# Designing an antibody Fv against a Calx-beta domain

The site on this Calx-beta domain-containing protein, from a Gemmatimonadaceae bacterium, poses a problem of mixed chemistry. Its strands interleave hydrophobic side chains with serines and threonines, and the adjoining loops carry aspartates. A binder has to cover the greasy patches without leaving polar groups buried and unpaired.

Target sequence: MEISATQLAAGSQMYSVTYSVTATGEADVTSVEYTDASGDAISLSDVSLPWELTFIASGGATVALTAEGTVDGKLLIEYTASDSAGSNRSSNRSCTR

Starting Fv: VH: QVQLVQSGAEVKKPGSSVKVSCKASGGNLIGYPASWVRQAPGQGLEWMGWIFPYYRKTNYAQKFQGRVIITADESSNTAYMELNSLKSEDTAVYYCAKSLGFSPYGGGISLNDGLYIWGQGTMVTVSS VL: DIVLTQTPLSLPVSLGDQASISCRSSQSLLDSNGNTYLHWYLQKPGQSPKLLIYKVSNRFSGVPDRFSGSGSGTDFTLKISRVEAEDLGVYFCSQTLHEQRATFGAGTKLELK

In silico complex, binder last:
């Protein structure tokens, strides 16, 4: 499952971006792919939960997160992006087996 | 993809200083902690310090406190490591390396990921 | 500083062997958020170190699945299920628990018998 690629608002503002993958049950996350601050796709295999990563991105940067695997319960993926003025945006997606 | 390219090898005399550069391309240094790590010939890895340019924060290993200065120039996308009062035991390959991200905690910044991208290394030889 | 003790310092193997490398920390690498900040690197001769596994067990997809990391608290292990020629080199564990004081283990040389 994935969160669709989204651009942060253009401008000179910087954002603190956090990606996370969590589960409420047994999960076997075979891959996580995310877009970093430079726009590069970074891929991880056999990811232990909970998983999170934070980085600083410029305005206009793309955020994207994909996780693949199985879960006995609920698997939640999300991003949050906060600028220096405290404005937030986020997106998440959950699935059950 | 981000690449880190370091300045060339240097030969120095004891008591002098060296300044090694690390230029990023294909990405920006400002949003990541960047570390400096050295390796003496035939020896292991020794962490020296890091800089997080966005927060203008630096951190140095106790062994190097007072002798090392780590800086960054955002306009040239380059980090620098300067080591002063060189001794023969400072002969080593000096690496810059970038982590994937960081963990904010309690108003601080924790370097919680491994060093994902490494420069090619810069040999610094200190000899009389 | 947090001291990381690797054992063994030299590990002679035959190709196809299972290999196991230990890293012990002078204090717990677990933080209050449940994260454990222990990482593994391979350095091949003449090359920069390469990150294999971060935070105990998270393997990059370009790293073969014969590599696995495990452990908790102060005791950590890197296992290679079937050693191949490309796996030879020096393995380092590293910790990044405190924002100020990252450290490395002394290294374990994986070499042919």
């Amino acid at each position: 499952m994935e969160i669709s690629a989204t651009q942060l608002a253009a401008g000179s503002q910087m954002y603190s971006v956090t990606y996370s993958v969590t589960a409420t049950g047994e999960a076997d996350v075979t891959s996580v792919e995310y877009t970093d601050a430079s726009g590069d796709a970074i891929s991880l295999s056999d990811v232990s939960l909970p998983w999170e990563l934070t980085f600083i991105a410029s305005g206009g940067a793309t955020v994207a997160l994909t996780a693949e695997g199985t879960v006995d319960g609920k698997l939640l993926i999300e991003y949050t992006a906060s600028d220096s003025a405290g404005s937030n945006r986020s997106s998440n997606r959950s699935c059950t087996r | 993809q981000v690449q880190l390219v370091q300045s060339g090898a240097e030969v120095k005399k004891p008591g002098s200083s060296v300044k090694v550069s690390c230029k990023a391309s294909g990405g920006n240094l400002i949003g990541y902690p960047a570390s400096w790590v050295r390796q003496a010939p035939g020896q292991g890895l020794e962490w020296m310090g890091w800089i997080f340019p966005y927060y203008r924060k630096t951190n140095y290993a106790q062994k190097f406190q007072g002798r090392v200065i780590i800086t960054a120039d955002e306009s040239s996308n380059t980090a620098y490591m300067e080591l002063n009062s060189l001794k023969s035991e400072d002969t080593a390959v000096y690496y810059c390396a970038k982590s994937l991200g960081f963990s904010p905690y309690g108003g601080g910044i924790s370097l919680n990921d491994g060093l994902y991208i490494w420069g090619q290394g810069t040999m610094v030889t200190v000899s009389s | 500083d947090i001291v990381l003790t690797q054992t063994p310092l030299s590990l002679p193997v035959s190709l196809g062997d299972q290999a196991s490398i230990s890293c012990r920390s002078s204090q717990s690498l677990l933080d209050s958020n449940g994260n454990t900040y222990l990482h593994w690197y391979l350095q091949k001769p003449g090359q920069s170190p390469k990150l294999l596994i971060y935070k105990v067990s998270n393997r990059f997809s370009g790293v073969p699945d014969r590599f696995s990391g495990s452990g908790s608290g102060t005791d950590f292990t890197l296992k290679i299920s079937r050693v191949e020629a490309e796996d030879l080199g020096v393995y380092f564990c590293s910790q990044t628990l405190h924002e100020q004081r990252a450290t490395f283990g002394a290294g374990t040389k994986l070499e042919l018998k």

All structures and binding effects here are computed, not measured. Numbering runs sequentially along each chain rather than following an antibody scheme. Each trial is compared with the template, the best design up to that point.

## 1. Light-chain S61P

Light-chain S61, in CDR-L2, rests against target S43. Predicted binding with S61P worsens, and the template stays.

The variant has no reliable docked position, so its contacts are unknown. Proline restricts the backbone and lacks an amide hydrogen, which may suit it poorly beside a target strand.

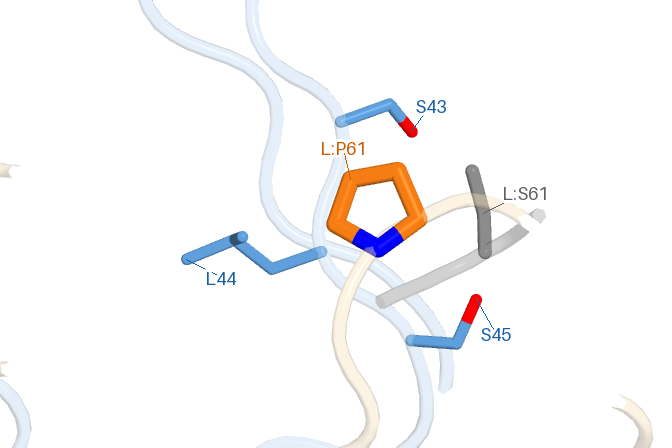
Light-chain S61P beside target S43, L44 and S45, with the old side chain gray, the new one orange and target residues blue. Here and below, any dashes link polar atoms that lie close in one sampled model; the text counts only contacts that most of the models share.

## 2. Light-chain S57T

Light-chain S57, also in CDR-L2, hydrogen-bonds to target S48. With S57T, computed affinity improves, and this becomes the template.

Threonine keeps that bond and adds one to the backbone of target D46. Light-chain N58 also gains contact with target V47, and light-chain R59 with target S45. The added methyl may steady the hydroxyl and help seat the loop.

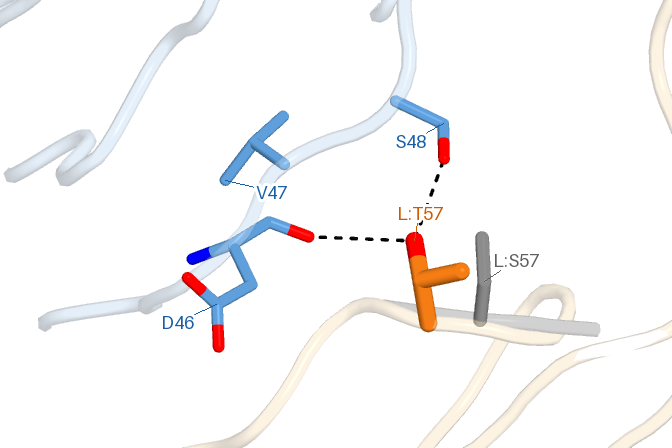
Light-chain S57T with target D46, V47 and S48.

## 3. Heavy-chain G101N

Heavy-chain G101, in CDR-H3, only grazes target L53 and T54. When you put G101N into the binder, predicted affinity falls sharply, so glycine stays.

No dependable placement emerges. Its neighbor, heavy-chain F102, pairs backbone to backbone with target T54, and that close approach may need glycine's small size or flexibility.

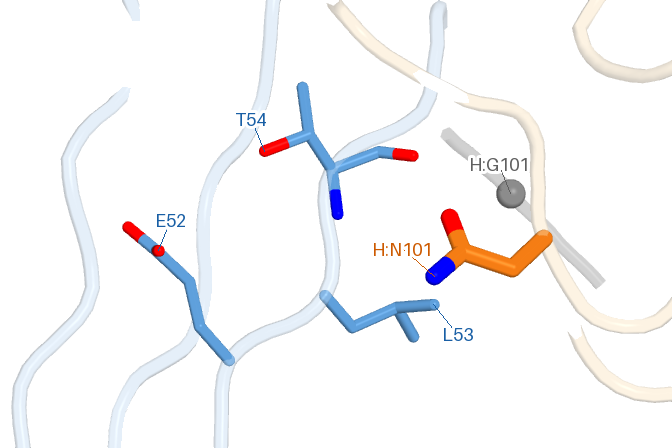
Heavy-chain G101N near target E52, L53 and T54.

## 4. Light-chain N58I

Light-chain N58, in CDR-L2, touches target V47 and hydrogen-bonds to the backbone of target S48. Judged against the template, N58I confers improved predicted binding and is carried forward.

Isoleucine gives up the hydrogen bond but lies against both L44 and V47 of the target, and light-chain S61 gains a bond to the target S43 backbone. Light-chain T57 loses its bond to target S48, and heavy-chain Y116 loosens from target I42. Covering the aliphatic patch appears to outweigh these losses.

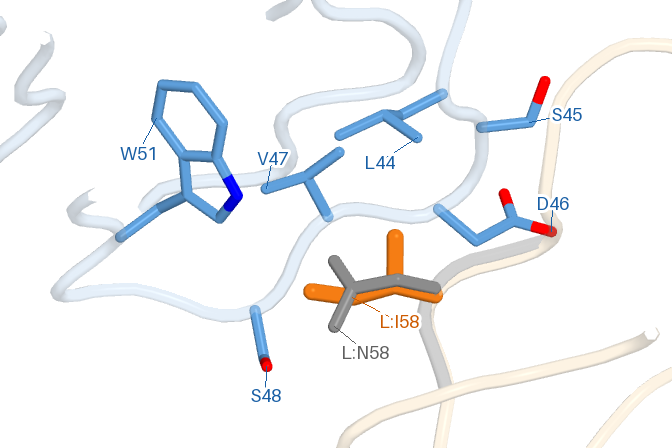
Light-chain N58I with target L44, V47, S48 and W51.

## 5. Heavy-chain L100E; light-chain N35D, K55Q and F60G

Heavy-chain L100, in CDR-H3, brushes target Y34 and L53. Light-chain N35 skims target P50, light-chain K55 skims target S48 and E52, and light-chain F60 covers target I42 and L44. The model suggests that these substitutions leave affinity far lower than before, and none is kept.

The complex cannot be placed with confidence. Shifting charge toward negative against an acidic target could hurt, as could removing the phenyl ring, but the trial cannot separate these effects.

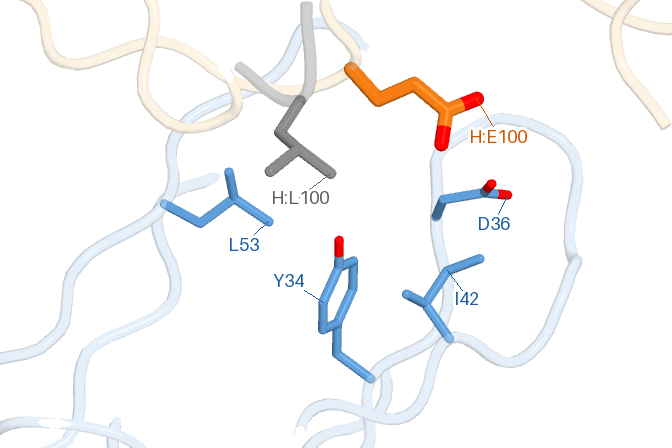
Heavy-chain L100E near target Y34, D36, I42 and L53.

## 6. Heavy-chain L100F

Here the leucine that brushes target Y34 and L53 becomes aromatic. L100F impairs predicted binding, so the template is unchanged.

The ring makes firmer contact with target L53, but light-chain F60 leaves target I42 and L44, and heavy-chain Q1 loses its backbone bond to target D40. The rigid bulk probably nudges the Fv off contacts elsewhere.

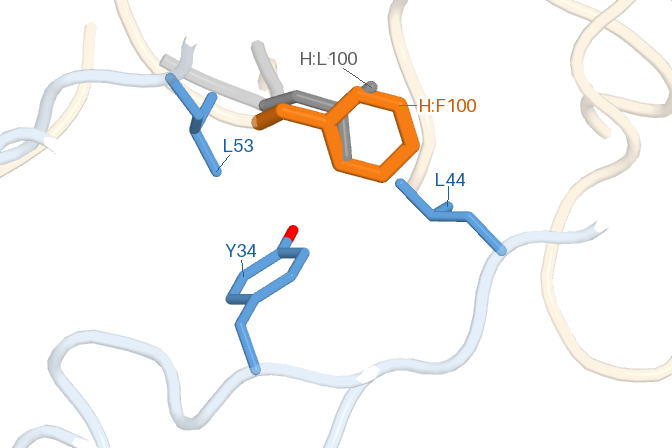
Heavy-chain L100F with target Y34, L44 and L53.

## 7. Heavy-chain N28S and P104Q; light-chain T57S and I58N

Heavy-chain N28 has no steady target contact, and heavy-chain P104 sits against target T54. Light-chain T57 bonds to the target D46 backbone, and light-chain I58 covers target L44 and V47. Computed binding with these substitutions worsens greatly, and the set is dropped.

The restored light-chain residues bond to target S48 again, while light-chain R59 loses its side contact with target S45. Neither new heavy-chain residue engages, although heavy-chain N112 gains a bond to the target E52 backbone. Undoing trials 2 and 4 plausibly explains much of the loss, but the heavy-chain changes may contribute.

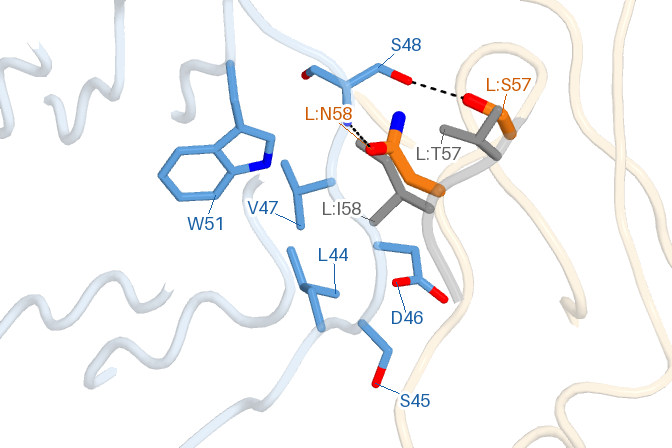
Light-chain I58N and T57S with target L44, D46, V47 and S48.

## 8. Heavy-chain F52Y, Y55I and G101L; light-chain S61Q

Heavy-chain F52 and Y55, in CDR-H2, both press on target I56, and heavy-chain G101 grazes target L53 and T54. Light-chain S61 touches target S43 and hydrogen-bonds to its backbone. With all of them replaced, predicted affinity is much worse, and the template stands.

No trustworthy arrangement is found. Losing the glycine is a suspect, given trial 3, but the other substitutions also alter established contacts.

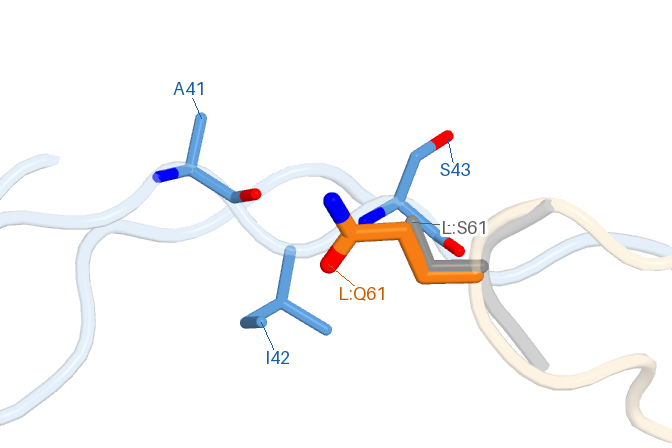
Light-chain S61Q overlaid near target A41, I42 and S43.

## 9. Heavy-chain G31S

Heavy-chain G31, in CDR-H1, lies just within reach of target M14 and I56. When you put G31S into the binder, expected affinity holds about level, and the template keeps glycine.

Serine settles against target I56. There seems to be room for a small side chain, though the contact brings no clear benefit alone.

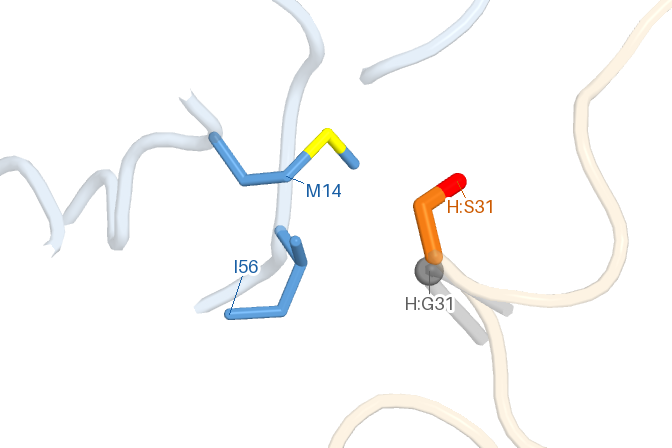
Heavy-chain G31S with target M14 and I56.

## 10. Heavy-chain L100M

Methionine now replaces the leucine near target Y34 and L53. Judged against the template, L100M confers essentially no change in predicted binding and is not adopted.

It makes glancing contact with target Y34, L44, L53 and F55. A flexible hydrophobic chain can probably adapt to this space where phenylalanine's ring cannot.

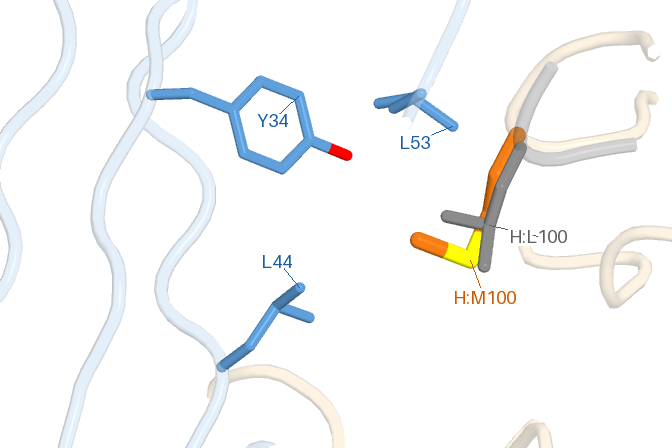
Heavy-chain L100M with target Y34, L44 and L53.

## 11. Heavy-chain L100R, G101E and Y116F; light-chain T57I

Heavy-chain L100 and G101 lie loosely by target L53, heavy-chain Y116 skims target D36 and I42, and light-chain T57 bonds to the target D46 backbone. The model suggests that this combination leaves affinity much lower, and it is set aside.

The Fv shifts. Heavy-chain R100 forms a salt bridge with target D36 and a hydrogen bond to target S38. Heavy-chain E101 bonds to target Y34 but sits near the like charge of D36. Heavy-chain Y54 and Y55 reach target S16, while heavy-chain F116 makes no steady contact.

Light-chain I57 lacks the hydroxyl, light-chain Y54 loses target L44 and W51, and heavy-chain Q1 loses target D40. The new polar contacts apparently fail to repay these losses, though no single substitution can be blamed.

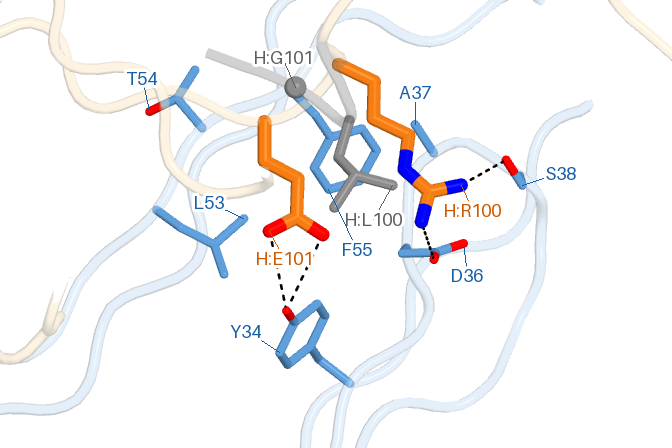
Heavy-chain L100R and G101E, with the old binder laid onto the new pose, near target Y34, D36, S38 and L53.

## 12. Heavy-chain G31S, S99N, S103T and Y116D

Heavy-chain G31 lies near target M14 and I56. In CDR-H3, S99 and S103 have no steady target contact, and Y116 skims target D36 and I42. Together the substitutions improve predicted binding, and all enter the template.

Heavy-chain S31 now hydrogen-bonds to the target I56 backbone, while the other new residues make no lasting contact. Since G31S alone was neutral, the contacts do not fully explain the gain. An indirect effect on CDR-H3 shape is possible.

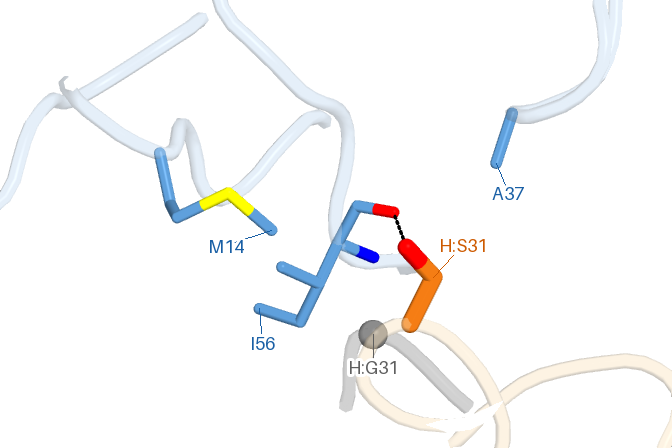
Heavy-chain G31S with target M14, A37 and I56.

## 13. Heavy-chain P104K

Heavy-chain P104, in CDR-H3, sits against target T54. Predicted binding with P104K roughly holds, and the template retains proline.

Lysine finds no steady partner, suggesting that the proline contact is dispensable. This also makes the loss of proline a less likely culprit in trial 7.

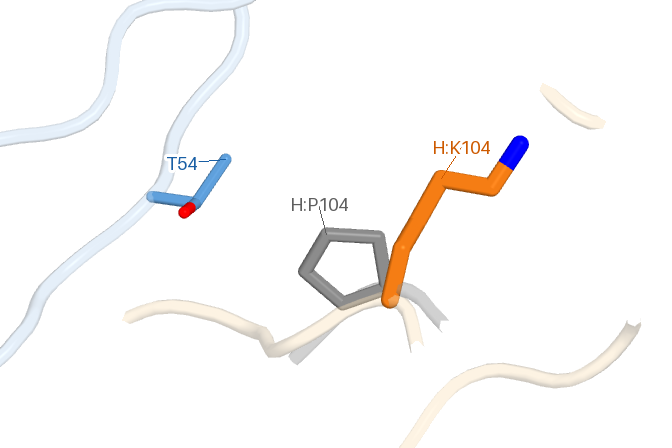
Heavy-chain P104K near target T54.

## 14. Heavy-chain F52L

Heavy-chain F52 belongs to the aromatic cluster around target I56. With F52L, computed affinity is far worse, so phenylalanine remains.

The variant's docking is too uncertain to give contacts. Hydrophobicity alone seems insufficient here, and the ring's size and flat face may cradle target I56 or brace the neighboring loops.

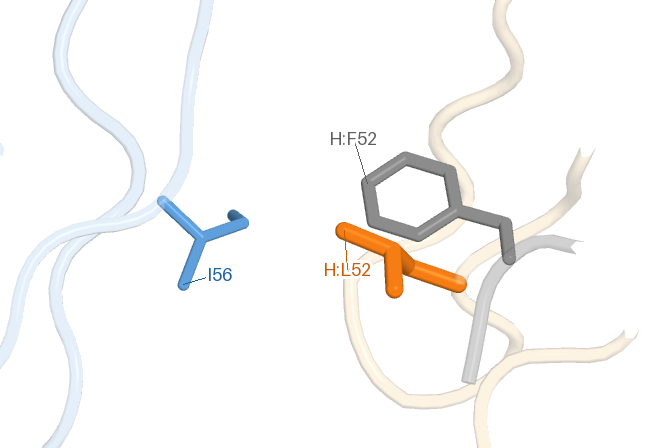
Heavy-chain F52L near target I56.

## 15. Heavy-chain R56G

Heavy-chain R56, in CDR-H2, has no steady target contact. When you put R56G into the binder, predicted affinity stays about the same, and the template is unchanged.

Glycine makes no contact either, consistent with a position outside the interface.

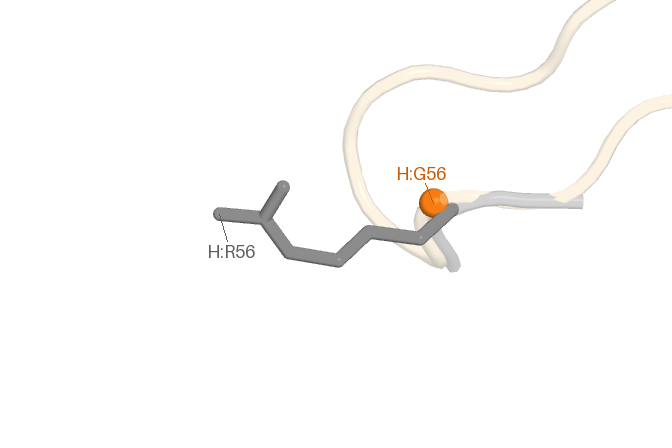
Heavy-chain R56G, with no target residue close enough to be drawn.

## The resulting design

The best design comes from trial 12. It carries light-chain S57T and N58I with heavy-chain G31S, S99N, S103T and Y116D. Its predicted binding is far better than the starting Fv's, and its interface is modelled with confidence.

Final Fv: VH: QVQLVQSGAEVKKPGSSVKVSCKASGGNLISYPASWVRQAPGQGLEWMGWIFPYYRKTNYAQKFQGRVIITADESSNTAYMELNSLKSEDTAVYYCAKNLGFTPYGGGISLNDGLDIWGQGTMVTVSS VL: DIVLTQTPLSLPVSLGDQASISCRSSQSLLDSNGNTYLHWYLQKPGQSPKLLIYKVTIRFSGVPDRFSGSGSGTDFTLKISRVEAEDLGVYFCSQTLHEQRATFGAGTKLELK

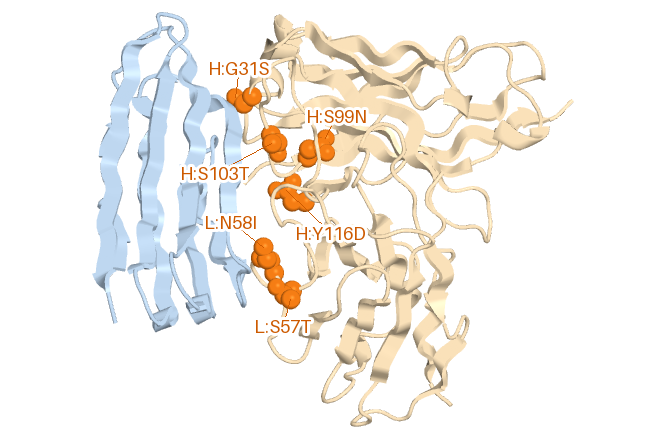
The whole final complex, with the target pale blue, the binder pale orange and side chains that differ from the start as orange spheres.

## What this target wants

Along target I42 to V47, the predictions favor hydrophobic cover combined with backbone hydrogen bonds. On the light chain, that means threonine at 57, isoleucine at 58 and serine at 61. The modelled interface also uses light-chain Y54 and F60 over target L44, and light-chain R59 for a salt bridge to target D46.

Around target T54 to I56, they favor aromatic rings, with phenylalanine at heavy-chain 52 the best supported. Heavy-chain Y54, Y55 and F102 complete the cluster but are not tested singly. Heavy-chain 101 does best as glycine, and heavy-chain 100 as leucine or methionine. Heavy-chain 31, 56 and 104 tolerate the single substitutions tried.

The predictions argue against proline at light-chain 61, a side chain at heavy-chain 101, a ring at heavy-chain 100 and leucine at heavy-chain 52. They also discourage new contacts that come at the cost of the light chain's hold on target L44.